The starting design is a nanobody that sits across helices and strands of the Aerococcus ribosomal processing cysteine protease Prp.

Starting design: EVQLVESGGGLVQPGGSLRLSCAASGFTFSRYSMSWVRQAPGKGLEWVADISARRGKLYYVDSVKGRFTISRDNAKKSLYLQMNSLRAEDTAVYYCARGVMKDLGALYFRHRGQGTLVTVSS

Target: MIQAKFKCKDGSFVSMTVLGHALSGEYGHDIVCAAVSTLTFSLVNNLERLTQVAPIVDLDPDGGYLYCEIPADLDESQARIAQILFKSCYYALKDDVSASQPDYLQVSLNK

This is the structural model for those sequences.
């Protein structure tokens, strides 16, 4: 089971934690791993590309753990972009992947 | 601008030791997992070792376990690789890389340095 956990504070996204997306050899799981990895790498890369400020990132090189946090030093324009990117990734994972593959991916949003 | 500059490579005999260094600039070094990757002559990139940013975890490819030690100094914004008991198969260009993820049999990263050559030869 892959878990994607989003944290919000005061209505704004703060961070994302992804667990269990390492390859297992199970076909259905590994297809979902590929989708999750692509969407979450895109979030990390596009945060830096589009805000010009690198997000806070920690990861397991084998792919079983990824943490991404919005840095506190963004200006108003950059923060707005970061929120759109997080929201886009959240909906893609929740509505476009997990909804059709609930046995392999759970998406949660915690305050 | 993210910059990673490797140093410390050279020619060494089998069984010898080298210490690689990587100077990082242009980003908050302490916030990122850092890796060493290598490319042997005529081969693709191979991930070698990683040190996590926040969890204190060290990771190694099986072929270097017990011989190589990755470390970092966040105050100096520097990454290190201590290589002991070197073998001919360790001959490669070694790259310092930020945020390397291995997934689906491929390496994913955006930033690496220019590399430093390690040659292990009699």
């Amino acid at each position: 089971m892959i878990q994607a956990k989003f944290k919000c504070k005061d209505g704004s996204f703060v961070s994302m934690t992804v667990l269990g997306h390492a390859l297992s050899g199970e076909y259905g799981h590994d297809i979902v791993c590929a989708a999750v990895s692509t969407l979450t790498f895109s979030l990390v890369n596009n945060l830096e590309r589009l805000t010009q400020v690198a997000p806070i990132v920690d990861l397991d090189p084998d792919g079983g753990y990824l943490y991404c946090e919005i840095p506190a030093d963004l200006d108003e324009s950059q923060a707005r972009i970061a929120q759109i990117l997080f929201k886009s990734c959240y909906y893609a994972l929740k509505d476009d992947v997990s909804a059709s593959q609930p046995d392999y991916l759970q998406v949660s949003l915690n305050k | 601008e993210v910059q990673l500059v490797e140093s410390g490579g050279g020619l060494v005999q089998p069984g010898g030791s080298l210490r690689l260094s990587c100077a990082a600039s242009g980003f908050t070094f302490s916030r990122y997992s850092m890796s060493w990757v290598r490319q042997a002559p005529g081969k693709g990139l191979e991930w070698v070792a990683d040190i996590s940013a926040r969890r204190g975890k060290l990771y190694y490819v099986d072929s270097v376990k017990g011989r190589f030690t990755i470390s970092r100094d966040n105050a100096k914004k520097s990454l290190y690789l201590q290589m002991n008991s070197l073998r001919a198969e360790d001959t490669a260009v070694y790259y310092c890389a930020r945020g390397v993820m291995k997934d689906l049999g491929a390496l994913y990263f955006r930033h690496r340095g220019q590399g430093t050559l390690v040659t292990v030869s009699s």

Numbering runs sequentially along each chain, without an antibody scheme. The binder's CDR1 and CDR2 loops follow the target strand from Ile56 to Asp60, while CDR3 reaches toward the helical surface bearing Ser37, Phe41 and Glu48. All structures and binding effects here are computed, not measured. Each trial mutates the baseline, the best design so far.

Q: Binder Ser52 grazes target Asp58, Arg55 forms a salt bridge with it, and Tyr59 rests on target Asp60 and Pro61. Is S52K/R55W/Y59R predicted to be a better, worse or equivalent binder?

A: A worse binder, so the baseline stays. The variant has no reliable pose. Losing the salt bridge may matter, but the mutations cannot be separated.

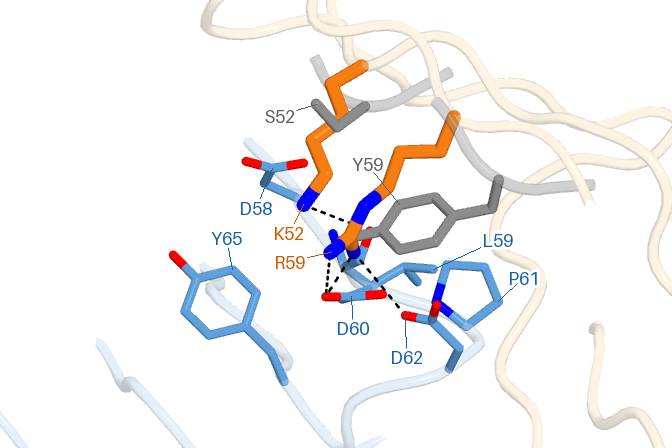
Y59R and S52K near target Asp58, Asp60 and Pro61, with old side chains gray, new ones orange and target residues blue. These views use one predicted model apiece and draw its polar contacts as dashes; some don't hold up in repeat predictions, and the text doesn't count them.

Q: Binder Arg110 pairs with target Glu48 but lies near the like-charged Arg49. Is predicted binding better, worse or the same with R110E?

A: Worse, and Arg110 stays. No dependable pose emerges, though glutamate plausibly turns attraction to Glu48 into repulsion.

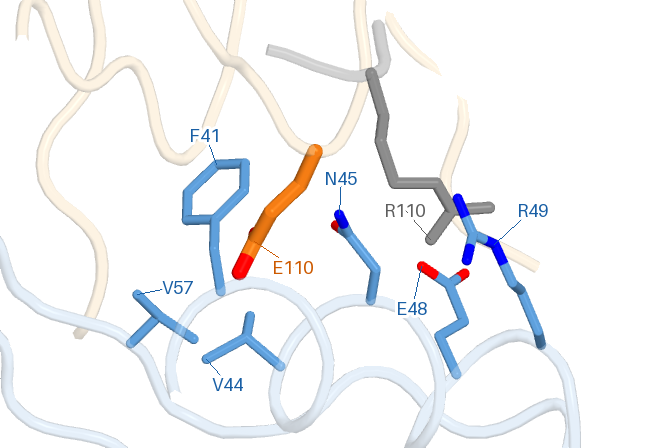
R110E near target Glu48 and Arg49.

Q: Binder Val100 brushes target Leu59 and Pro61, and Asp103 hydrogen-bonds to target Ser37. If I introduce V100F/D103F, does predicted binding go down?

A: No, it goes up, and this becomes the baseline. Phe103 lies against target Ala34, Ser37 and Phe41, while Phe100 makes only glancing contact. Covering the helix with an aromatic ring probably helps, although neither mutation is tested alone here.

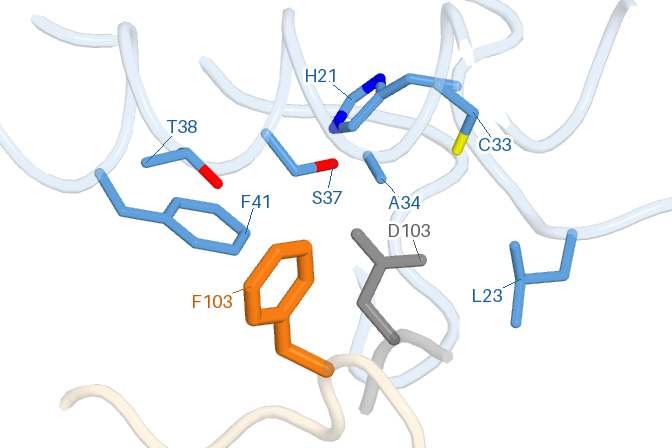
D103F near target Ala34, Ser37 and Phe41.

Q: Binder Tyr32 contacts target Pro55 and Val57, Met101 contacts Phe41 and Leu59, and Lys102 skims Pro61. How would you describe the predicted impact of Y32W/M101P/K102R?

A: Positive, most likely, and all three carry forward. Trp32 keeps the tyrosine's contacts and adds target Val44, Pro101 settles on Leu59 and Pro61, and Arg102 grazes Phe41 and Pro61. The larger ring and stiffer loop may together suit this hydrophobic surface.

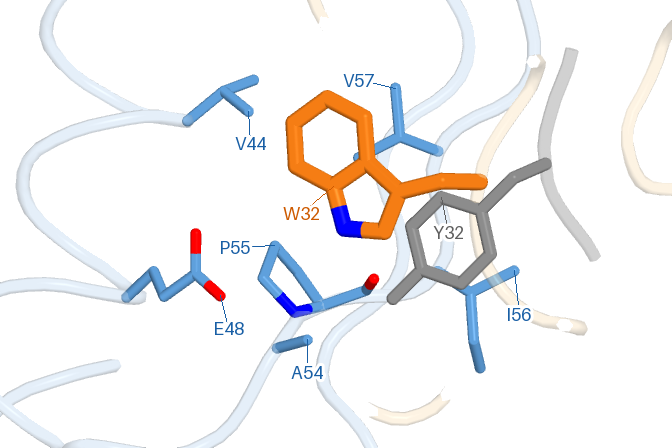
Y32W near target Val44, Pro55 and Val57.

Q: Binder Ala53, Arg54 and Arg55 hydrogen-bond to target Asp58 through their backbones. Arg54 also pairs with target Glu69, and Arg55 with Asp58 and Asp60. Is A53G/R54G/R55Y modelled as a better, worse or equivalent binder?

A: A far worse binder, and it is dropped. No pose is trustworthy, but removing positive charges from an acidic patch while loosening the loop is a plausible cause.

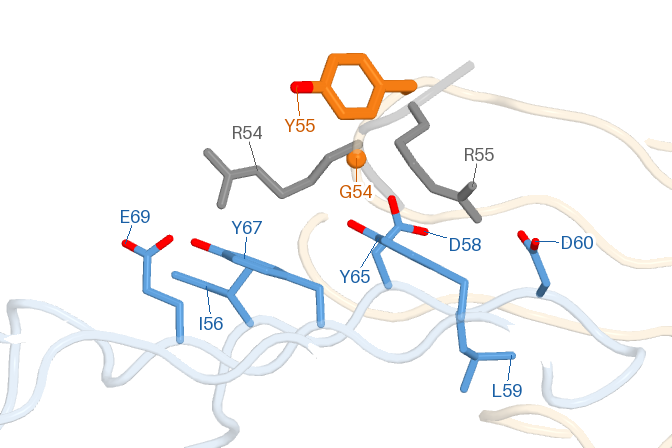
R55Y and R54G, laid onto the earlier design's pose, near target Asp58, Asp60 and Glu69.

Q: Binder Ser52 scarcely reaches target Asp58, while Phe103 covers Ser37, Thr38 and Phe41. Is S52H/F103T expected to bind better, worse or the same?

A: Worse, so neither is kept. His52 gains hydrogen bonds to target Leu59 and Asp60, but binder Arg55 loses its Asp60 salt bridge and Thr103 hardly meets the helix. Either loss could outweigh the gains.

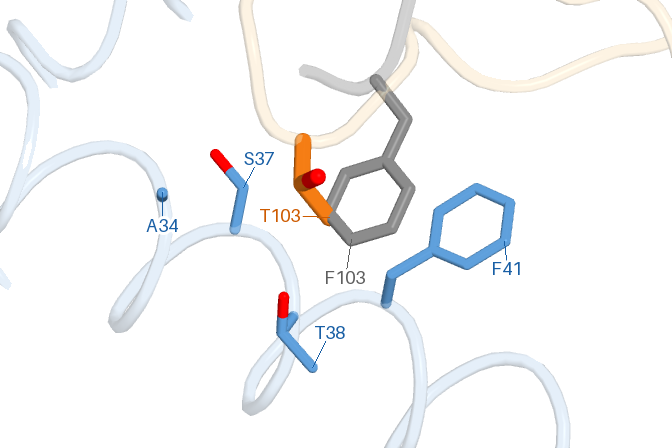
F103T near target Ser37, Thr38 and Phe41.

Q: Binder Arg98 pairs with target Glu48, Phe103 lies on the helix, and Gly105 brushes target Leu23. With R98D/F103L/G105V, does computed binding go down?

A: Yes, it drops sharply, and the baseline stands. None of the new residues holds a consistent target contact. Charge reversal near Glu48 and loss of the ring may both contribute.

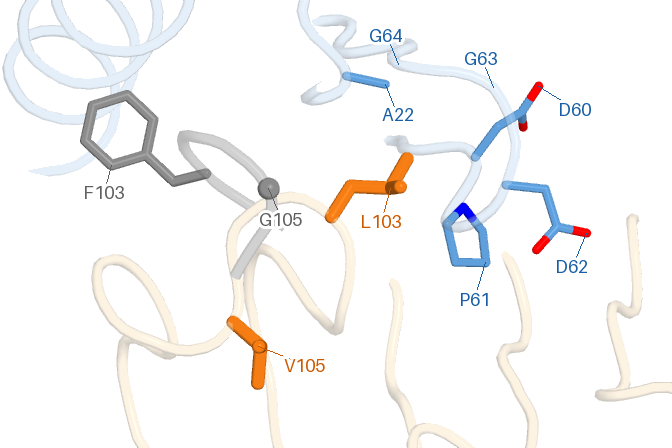
F103L and G105V, with the old binder laid onto the new pose, near target Ala22, Pro61 and Asp62.

Q: What is the predicted impact of R98G alone, which replaces that same partner of target Glu48?

A: Negative, most likely, so Arg98 stays. Gly98 makes no lasting contact. Binder Arg110 takes up a salt bridge with Glu48, apparently without making up for the loss.

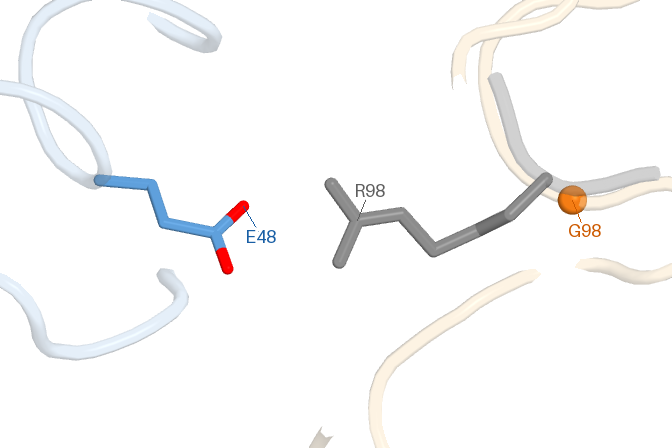
R98G near target Glu48.

Q: Binder Pro101 rests on target Leu59 and Pro61. Evaluate the reversion P101M: a better, worse or equivalent predicted binder?

A: A worse binder, and proline stays. Met101 reaches target Phe41, Leu59 and Gly63, but binder Phe100, well seated in this baseline, loses its hold on Phe41, Val44 and Leu59. Proline seems to leave room for its neighbour, or to shape the loop around it.

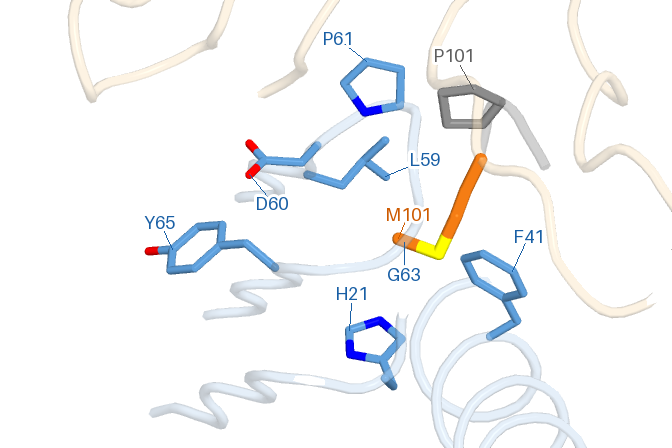
P101M near target Phe41, Leu59 and Pro61.

Q: Binder Phe100 nestles among target Phe41, Val44, Leu59 and Leu66. Is modelled binding better, worse or the same with F100I?

A: Far worse, so Phe100 remains. Ile100 only skims Leu59 and Pro61. Hydrophobicity alone appears insufficient, as the shorter, branched side chain lacks the ring's reach.

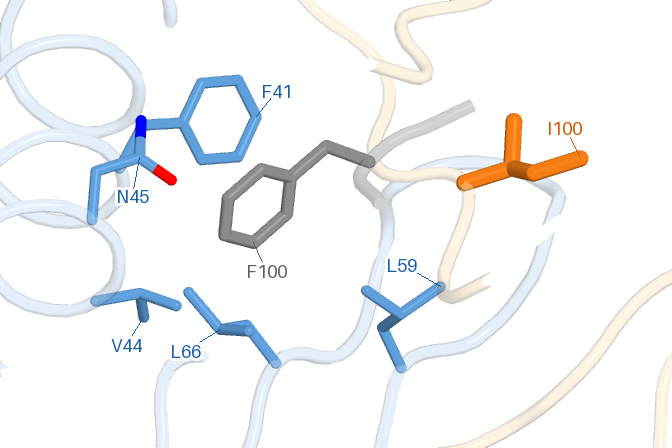
F100I near target Phe41, Val44, Leu59 and Leu66.

Q: Binder Arg102 lightly touches target Phe41 and Pro61. If I introduce R102N, does predicted binding go down?

A: Yes, it drops steeply, and arginine is retained. Asn102 leans on Phe41, but binder Ser33 and Pro101 lose packing against target Leu59, and Phe100 against Leu66. The effect may be indirect, through loop shape.

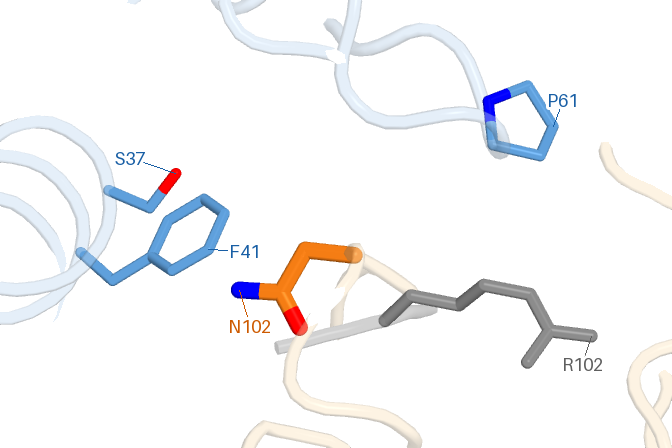
R102N near target Ser37, Phe41 and Pro61.

Q: Binder Ala53 sits against target Asp58 and hydrogen-bonds to it through the backbone. How would you describe the computed impact of A53G?

A: Negative, most likely, and alanine stays. Gly53 keeps the hydrogen bond but not the packing. Although binder Arg54 gains contacts, the methyl group probably offers a snugger fit or a steadier loop.

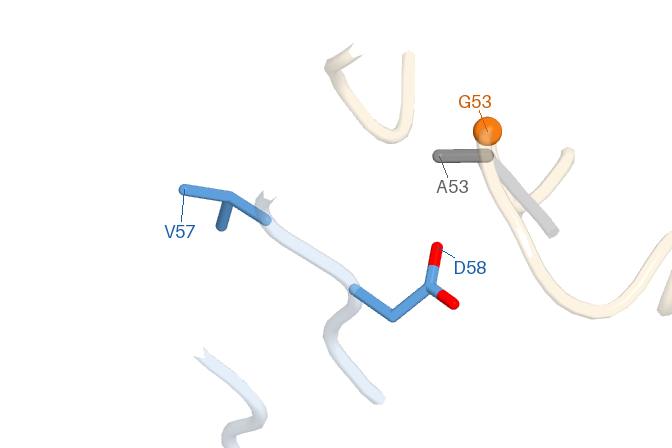
A53G near target Val57 and Asp58.

Q: Binder Pro101 contacts target Leu59 and Pro61, and Phe103 contacts Ser37, Thr38 and Phe41. Is P101L/F103L predicted to be a better, worse or equivalent binder?

A: A much worse binder, and it is discarded. Leu101 moves onto target Ser37 and Phe41, and Leu103 onto Ala34. Binder Phe100 loses Phe41, Val44 and Leu66, echoing P101M and suggesting that its ring is again displaced.

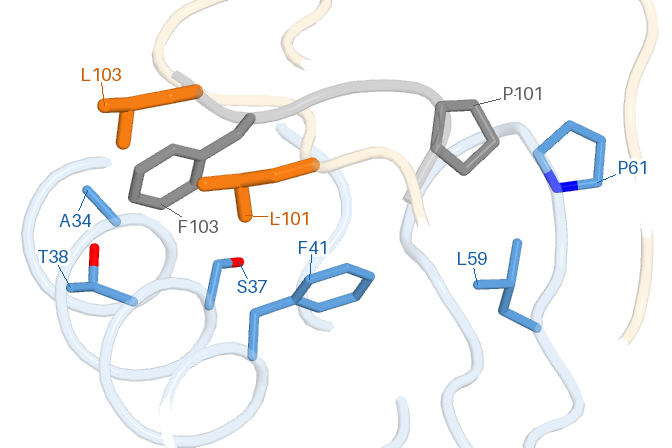
F103L and P101L near target Ala34, Ser37, Phe41 and Leu59.

Q: Binder Thr28 grazes target Ala54, Phe100 fills the patch around Val44, and Pro101 meets Leu59 and Pro61. Is expected binding better, worse or the same with T28D/F100V/P101I?

A: Far worse, leaving the baseline unchanged. Asp28 has no stable contact, Val100 merely brushes Leu59 and Pro61, and Ile101 lies against target Phe41 and Leu59. Given F100I, losing the ring is a likely contributor.

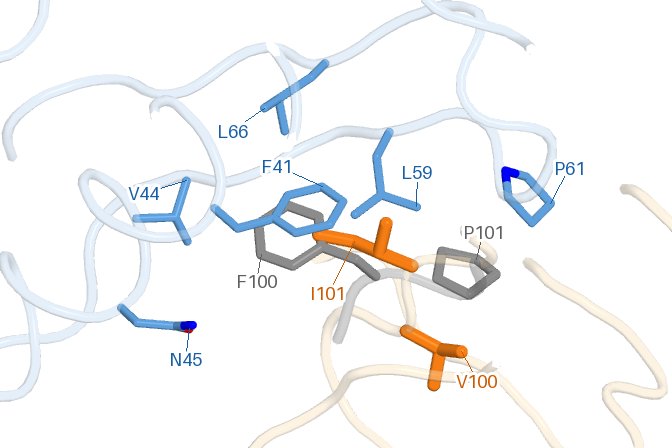
F100V and P101I near target Phe41, Val44 and Leu59.

Q: Binder Phe27 skims target Glu48 and Ala54, Arg98 pairs with Glu48, and Phe100 occupies the hydrophobic patch. With F27L/R98K/F100L, does modelled binding go down?

A: Yes, it drops greatly, and none is kept. Lys98 preserves the salt bridge, but Leu27 has no persistent contact and Leu100 only grazes target Leu59 and Pro61. The missing ring at 100 is again a suspect, though not isolated here.

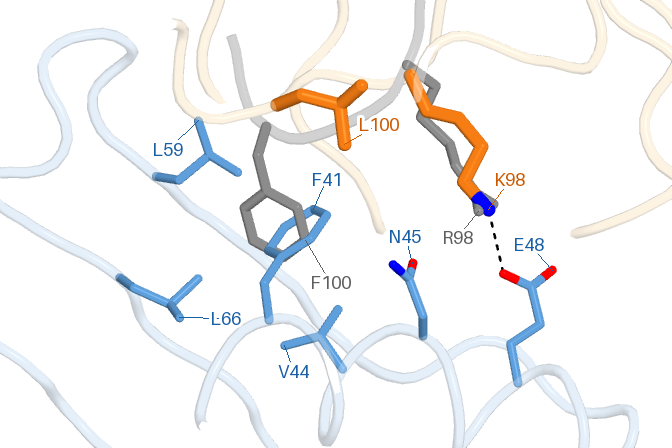
F100L and R98K near target Phe41, Glu48 and Leu59.

Q: Binder Phe29, in CDR1, makes no regular contact with the target. What is the predicted impact of F29L?

A: Positive, most likely, and it is kept. Leu29 also stays off the target, and binder Arg31 loses its packing against target Pro55. The contacts do not explain the gain.

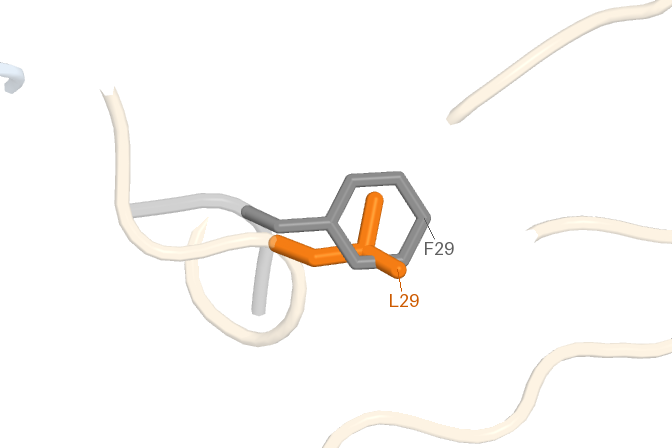
F29L, with no target residue close enough to be drawn.

The best design overall carries F29L/Y32W/V100F/M101P/K102R/D103F. It is predicted to bind far better than the start, with moderate confidence in the modelled interface.

Final design: EVQLVESGGGLVQPGGSLRLSCAASGFTLSRWSMSWVRQAPGKGLEWVADISARRGKLYYVDSVKGRFTISRDNAKKSLYLQMNSLRAEDTAVYYCARGFPRFLGALYFRHRGQGTLVTVSS

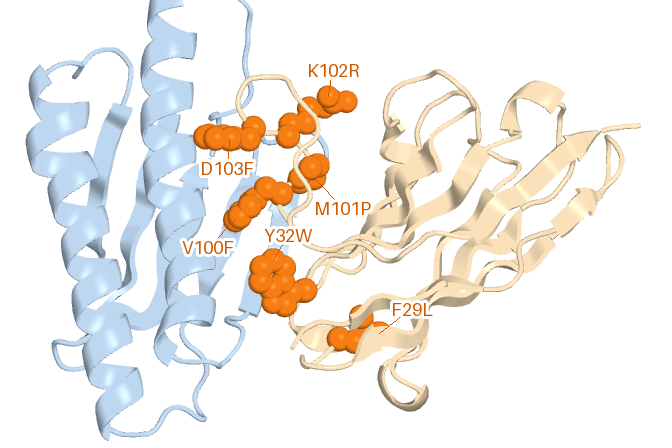
The final complex, with the target pale blue, the binder pale orange and side chains that differ from the start as orange spheres.

For this target, the predictions favor a hydrophobic centre flanked by positive charges. In the binder, that means phenylalanine at 100 to reach target Phe41, Val44, Leu59 and Leu66, with Pro101 and Arg102 apparently helping to seat it. Aromatic rings at binder 103, against the helix, and 32, against target Val44 and Pro55, also look favorable, though both were changed only in combination. Leucine is preferred to phenylalanine at binder 29 for unclear reasons.

Around that centre, the predictions favor keeping binder Arg98 opposite target Glu48, and binder Ala53, Arg54 and Arg55 along the acidic strand at Asp58. They disfavor aliphatic replacements at 100, bulkier side chains at 101, glycine at 53 or 98, and negative charges facing target Glu48. A new contact is not enough when it costs a neighbouring residue its fit.